User: The target is a pyridoxamine 5'-phosphate oxidase-related protein from Bacillales.

Target sequence: MKIIRDRGEVDMEKLLKKSLFAHLATVEENVPRDSPVWFLWEEGKLWIIGDVNTDSFPRRIEAEPQCAVGIVEYDQRTGKVIHIGFRGAGEVVSFDQDRANRLLTRYLGADQDKWDPRFTSFGKTAILISITPETVVVRDQSYKVLE

Starting minibinder: QVTVEDARAEGVEFDDGQFNGALFSHLLEFSEEAKAQGLSAEATYQAYKAKYPNTDEFDDELLRAILRVLFGLPADELSQ

Modelled complex:
């Protein structure tokens, strides 16, 4: 994995633990598709929950593994703008309830009694997408908020 | 057993949003319990809302469509 940093000191690992949306870019027959998804950064990979029957990105990744992932943190109050762009290969792998729970905890919080009940009922068609980054670009585009 | 494909054939429209599969699996499990109790599709919907009252912003039309198809009814009667 090659990491390219545009402006110095962004802590990529800390940013990737935030409950941001990832924009998963996939291709089918040379047509790009953007899928906003929840993600987990773990073991040097991006992990995404999917379902082979209701989501279309699993079949697109099986046909064309090359994908890209964009993640943006923006805080209008402070002028913070961080872009992370991944390019690499995706793979459809078996569902792992423990990994899925770690992913879901980042968005839903630690108290599972407060989760929407759908998130406790993954069936046999649930899968994970595993994205192995080949390149990662980290860009600090922050600006000064004037008084 | 009713599948997502069967539900689509009966007129259920899943959007492109993540987690619709998890929603379907959850409602399948809930409906099996409700059927064992002899509930109708509408009674099951009411029981679901009573058990999970914090889902008020849940898409009620999608919820009803899935439950109706799981009970062998057409999805297109949701607004009734």

Model: All structures and binding changes here are computed predictions, not laboratory measurements.

User: Binder loop residue F19 packs against target W38, I49, L104, F119 and F122, while E29 in helix 2 grazes target S121. Does F19Q/E29T improve predicted recognition?

Model: No, it worsens greatly, and no reliable pose emerges. Polar glutamine probably suits that hydrophobic pocket poorly, though E29T may contribute.

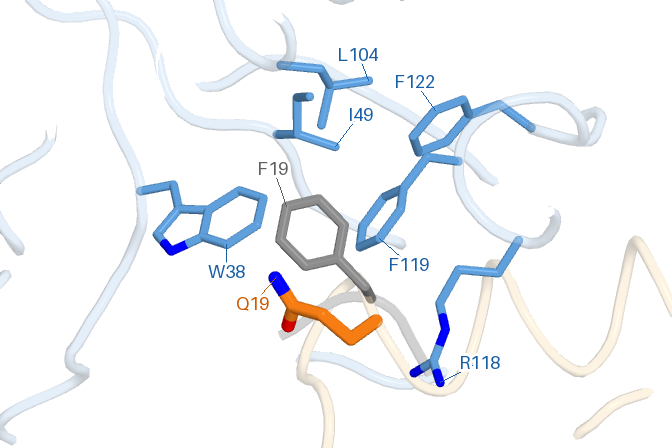
F19Q overlaid on the earlier pose near target W38, I49 and F122, with the old side chain gray, the new orange and target residues blue. In every panel, a dashed line is a polar contact in that particular model; the text goes by what most predictions agree on, which may be fewer bonds.

User: Binder S25, in helix 2, brushes target S121, F122 and G123. Does pairing F19Q with S25T push predicted affinity up or down?

Model: Far down, again without a dependable pose. The shared loss of the F19 ring is the likeliest cause.

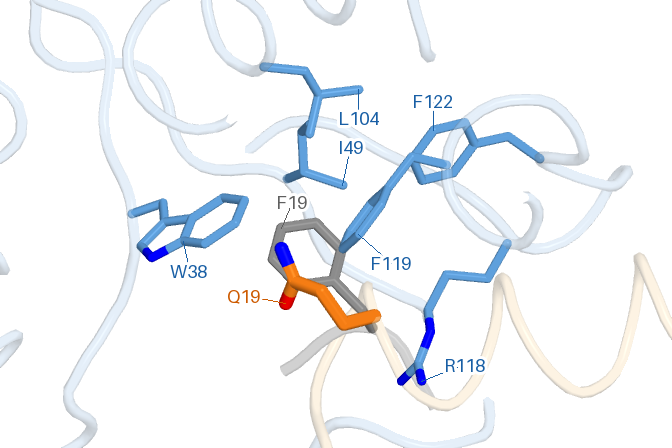
F19Q overlaid on the earlier pose among target W38, L104 and F119.

User: The binder's G21 backbone hydrogen-bonds to target T54, and its loop residue Y52 rests on target P117. Is modelled binding lower or higher after G21D/Y52R?

Model: Lower. The T54 bond survives, but the pose shifts and binder H26 loses its hydrogen bond to target S121. D21 sits near target D51 and R52 near target R118, so either may cause repulsion.

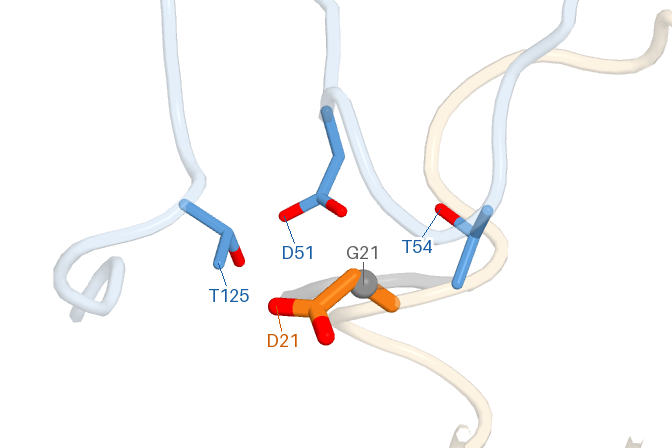
G21D beside target D51 and T54.

User: Binder A22, in helix 2, lies against target F122. Is A22V/E29L predicted to improve recognition?

Model: No, it is far worse, with no trustworthy placement. Branched valine may crowd a space that fits a methyl group, although E29 changes too.

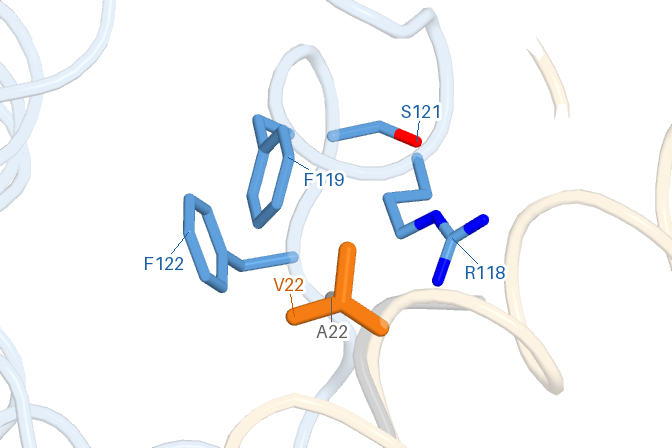
A22V near target R118 and F122.

User: F19Y/A22I enlarges both binder residues touching target F122. Does computed affinity go up or down?

Model: Sharply down, and the pose becomes uncertain. Tyrosine may bury an unpaired hydroxyl, or isoleucine may be too bulky.

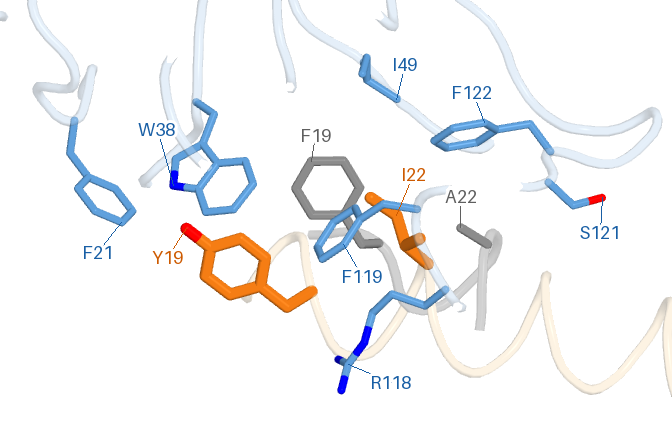
F19Y/A22I near target W38, I49 and F122.

User: Binder V4, in helix 1, packs against target N53 and T54. Is predicted binding lower or higher after V4A/E29W?

Model: Much lower, with no convincing pose. Alanine offers less packing and tryptophan adds bulk at the interface edge. Either could matter, as E29 has never changed alone.

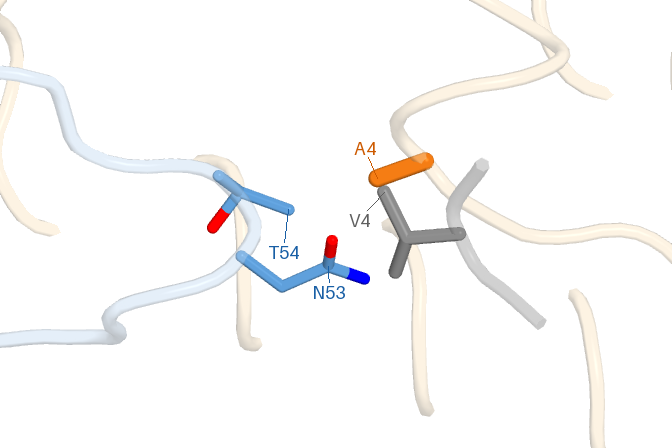
V4A beside target N53 and T54.

User: Binder D16, in a loop, has no stable contact, while H26 touches target P117, R118 and S121, hydrogen-bonding to the last. Does D16I/H26N improve modelled recognition?

Model: No, it falls steeply and no pose is reliable. Asparagine may not replace the histidine ring's packing, or isoleucine may disturb the loop.

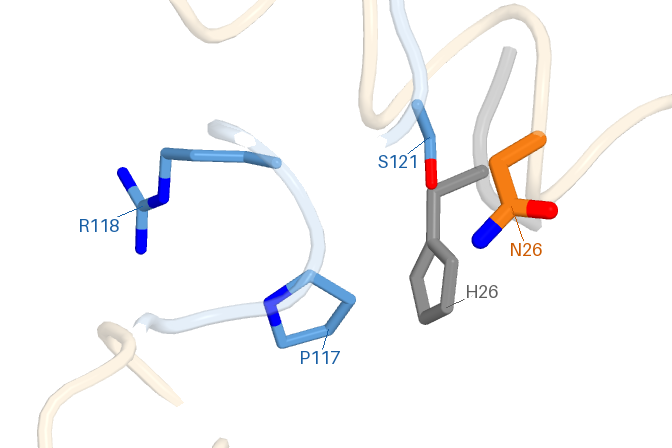
H26N near target P117, R118 and S121.

User: Binder R8, in helix 1, hydrogen-bonds to the target's N53 backbone. Which way does R8L/F19Q move predicted affinity?

Model: Far down, leaving the placement unresolved. Leucine's side chain cannot hydrogen-bond, but F19Q could explain the drop by itself.

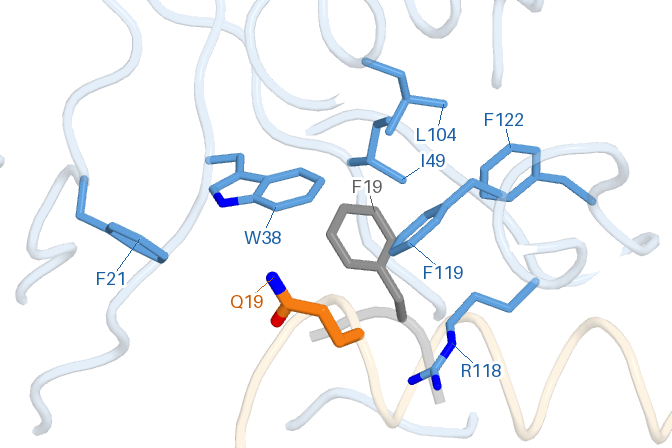
F19Q among target W38, I49 and F119.

User: Binder N20, in helix 2, packs against target T54, and D59, in helix 4, has no lasting contact. Is computed binding lower or higher after N20K/D59E?

Model: Much higher, making this the best design so far. The pose shifts, and K20 only grazes T54. Binder F14 now packs on T54 and binder D16 hydrogen-bonds to target S35, while binder Q18 loses its contacts with target V37, W38 and I49. Binder E59 and D16 approach like charges, target D116 and D55 respectively, so the contacts do not readily explain the gain.

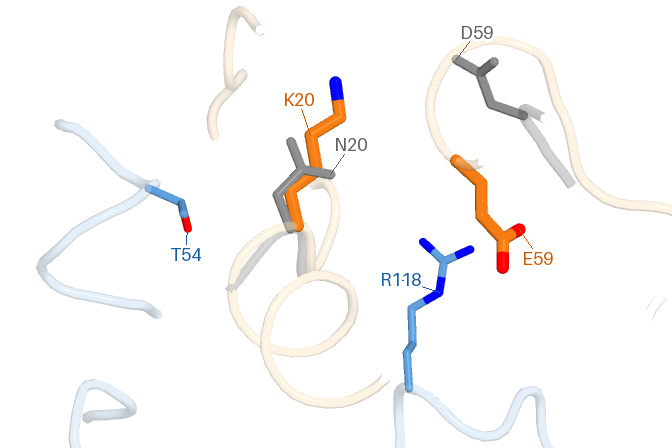
N20K/D59E with target T54 and R118.

User: With N20K/D59E carried forward, binder A22 touches target R118 and F122, and S25 touches target S121. Does A22P/S25N improve predicted recognition?

Model: No, it worsens markedly, without a credible pose. Proline lacks a backbone NH and may distort helix 2, though S25N is not tested separately.

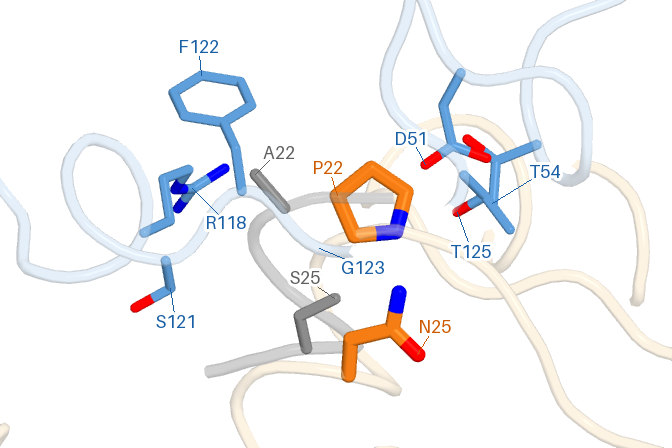
A22P/S25N overlaid on the earlier pose near target R118, S121 and F122.

User: Binder loop residue F14 rests on target T54. Does F14I/S25E push expected affinity up or down?

Model: Neither, it seems, so it is not kept. I14 only skims T54, while E25 touches target S121 and G123. Binder Q18 regains its contacts as D16 loses its S35 bond, so gains and losses may cancel.

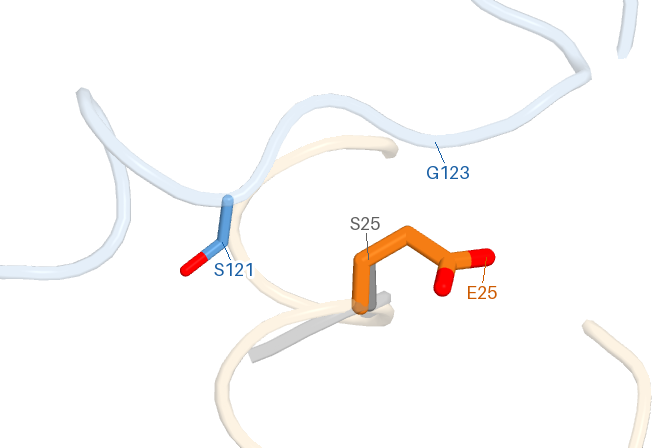
S25E beside target S121 and G123.

User: Binder A7, in helix 1, and Q46, in helix 3, make no steady target contact. Is predicted binding lower or higher after A7V/Q46E?

Model: Essentially the same, and neither change is kept. Both new residues stay off the interface. The same exchange of D16 contacts for Q18 contacts appears, suggesting that this loop rearranges easily.

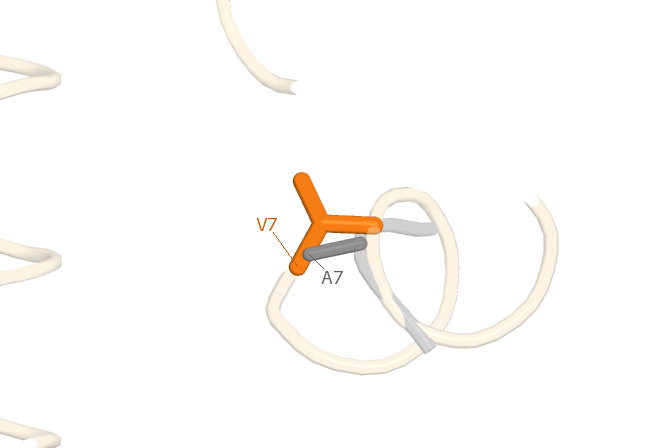
A7V, with no target residue close enough to draw.

User: Binder loop residue A75 also lacks a steady contact. Does A22P/A75K improve computed recognition?

Model: No, it is far poorer, with no dependable pose. Proline against target R118 and F122 is the likelier cause, since both mutants containing it fare badly.

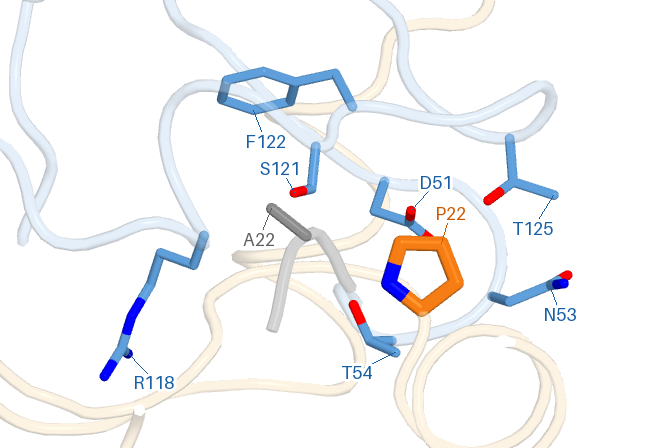
A22P overlaid on the earlier pose near target R118 and F122.

User: Binder F19 occupies its pocket and also touches target R118, while Y52 still rests on target P117. Does F19W/Y52R send predicted affinity up or down?

Model: Down. W19 keeps the hydrophobic contacts but loses R118. R52 gives up P117 and forms a salt bridge with target D116, yet lies near positive R118. Both Y52R mutants decline, so that trade may be unfavorable, though tryptophan could also fit less well.

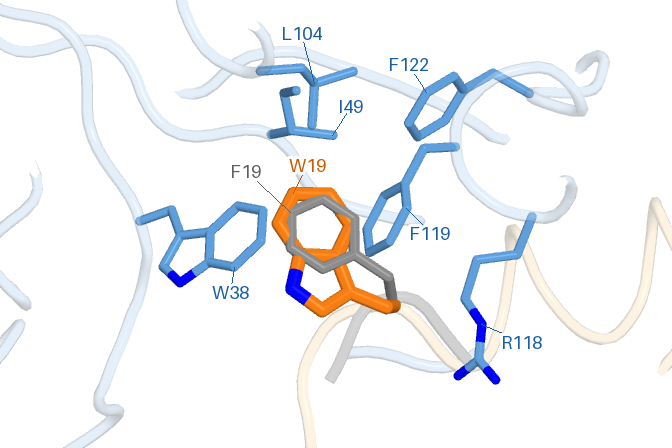
F19W among target W38, I49, F119 and F122.

User: Binder L23, in helix 2, packs against target R118, and R8 still bonds to target N53. Is modelled binding lower or higher after R8Y/L23F?

Model: Far lower. Y8 keeps the backbone hydrogen bond, and F23 touches both target R118 and F119. These contacts do not explain the loss.

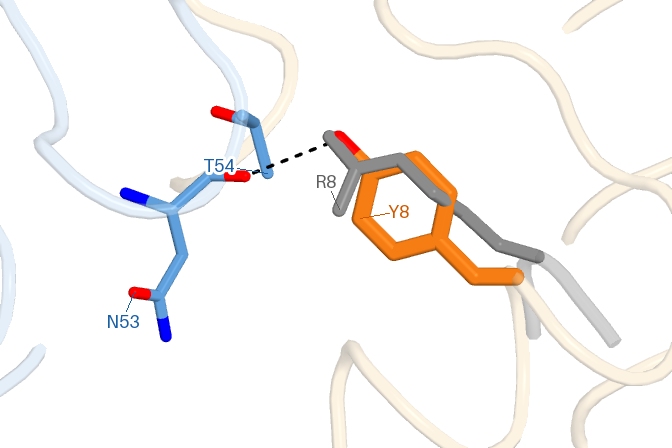
R8Y beside target N53 and T54.

User: Binder F14 and G21 both contact target T54. Does F14Y/G21E improve predicted recognition?

Model: No, it drops greatly. Both T54 contacts persist, but E21 presses against target D51. As with G21D, repulsion between acids is plausible, though F14Y may contribute.

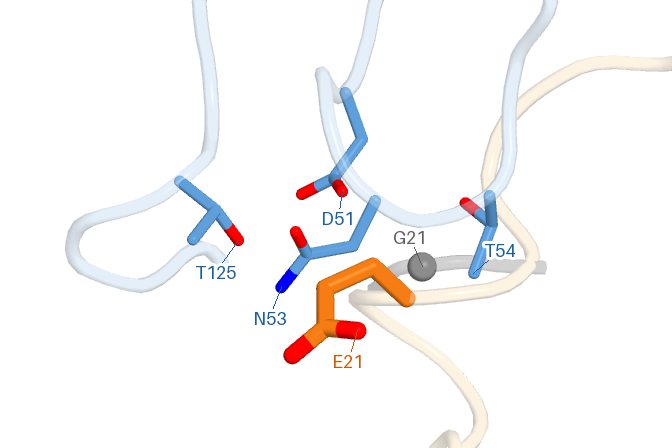
G21E beside target D51 and T54.

User: R8M/F14Y alters the binder's contacts with target N53 and T54. Does computed affinity go up or down?

Model: Far down, with no reliable placement. Every R8 replacement accompanies a large drop, even tyrosine with its hydrogen bond, so arginine's charge or reach may matter. F14Y remains a suspect too.

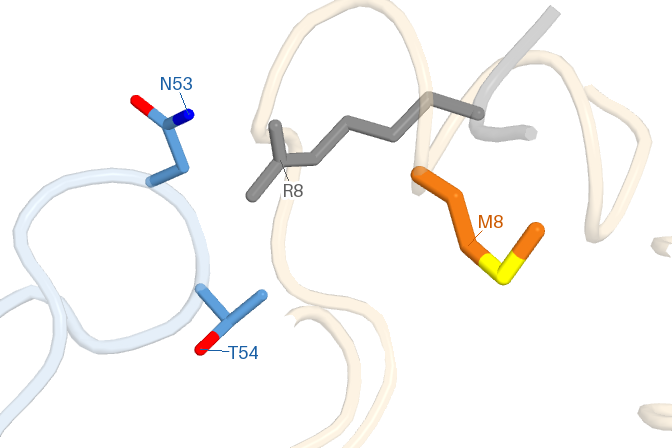
R8M overlaid on the earlier pose near target N53 and T54.

User: Binder S25 touches target S121, while loop residue E77 has no stable contact. Is predicted binding lower or higher after S25N/E77A?

Model: Higher, and both changes are kept. N25 still packs on S121 and adds a hydrogen bond to its backbone, while A77 stays off the interface. Binder Q18 regains its contacts, and A22 loses target R118. The longer amide's new bond plausibly helps, though E77A could share the credit. This also points to proline as the problem in A22P/S25N.

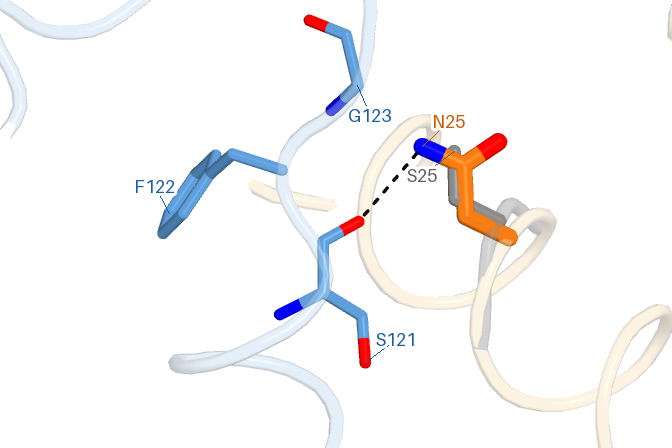
S25N beside target S121, F122 and G123.

User: Which design is best overall?

Model: N20K/S25N/D59E/E77A, which has a confidently modelled interface and is predicted to bind far better than the start.

Final sequence: QVTVEDARAEGVEFDDGQFKGALFNHLLEFSEEAKAQGLSAEATYQAYKAKYPNTDEFEDELLRAILRVLFGLPADALSQ

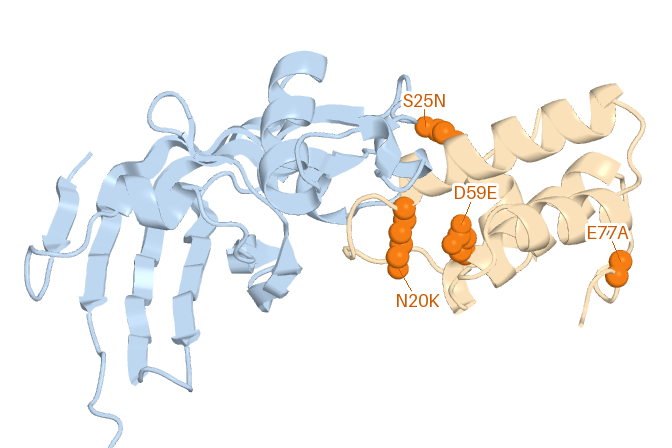
The final complex, with the target pale blue, the binder pale orange and the changed side chains as orange spheres.

User: What does this target want from a binder?

Model: The predictions favor phenylalanine at binder position 19, in the hydrophobic pocket of target W38, I49, L104, F119 and F122. Along helix 2, they favor glycine at 21 bonding to target T54, a small alanine at 22 against target F122, leucine at 23 against target R118, and asparagine at 25 bonding to the target's S121 backbone. Binder H26 and Y52 lay rings on target P117, while binder V4, R8 and F14 cover target N53 and T54.

Polar contacts complete the final model. Binder Q18 bonds to the backbone of target W38 and I49, binder D16 pairs with target R60, and binder D56 and E59 form salt bridges with target R118. Lysine at 20 arrives with E59 in the largest predicted gain.

The predictions disfavor replacing binder F19 or R8, bulk or proline at 22, acids at 21 facing target D51, and arginine at 52 beside target R118. Because the changes come in pairs, each single-position preference remains an inference.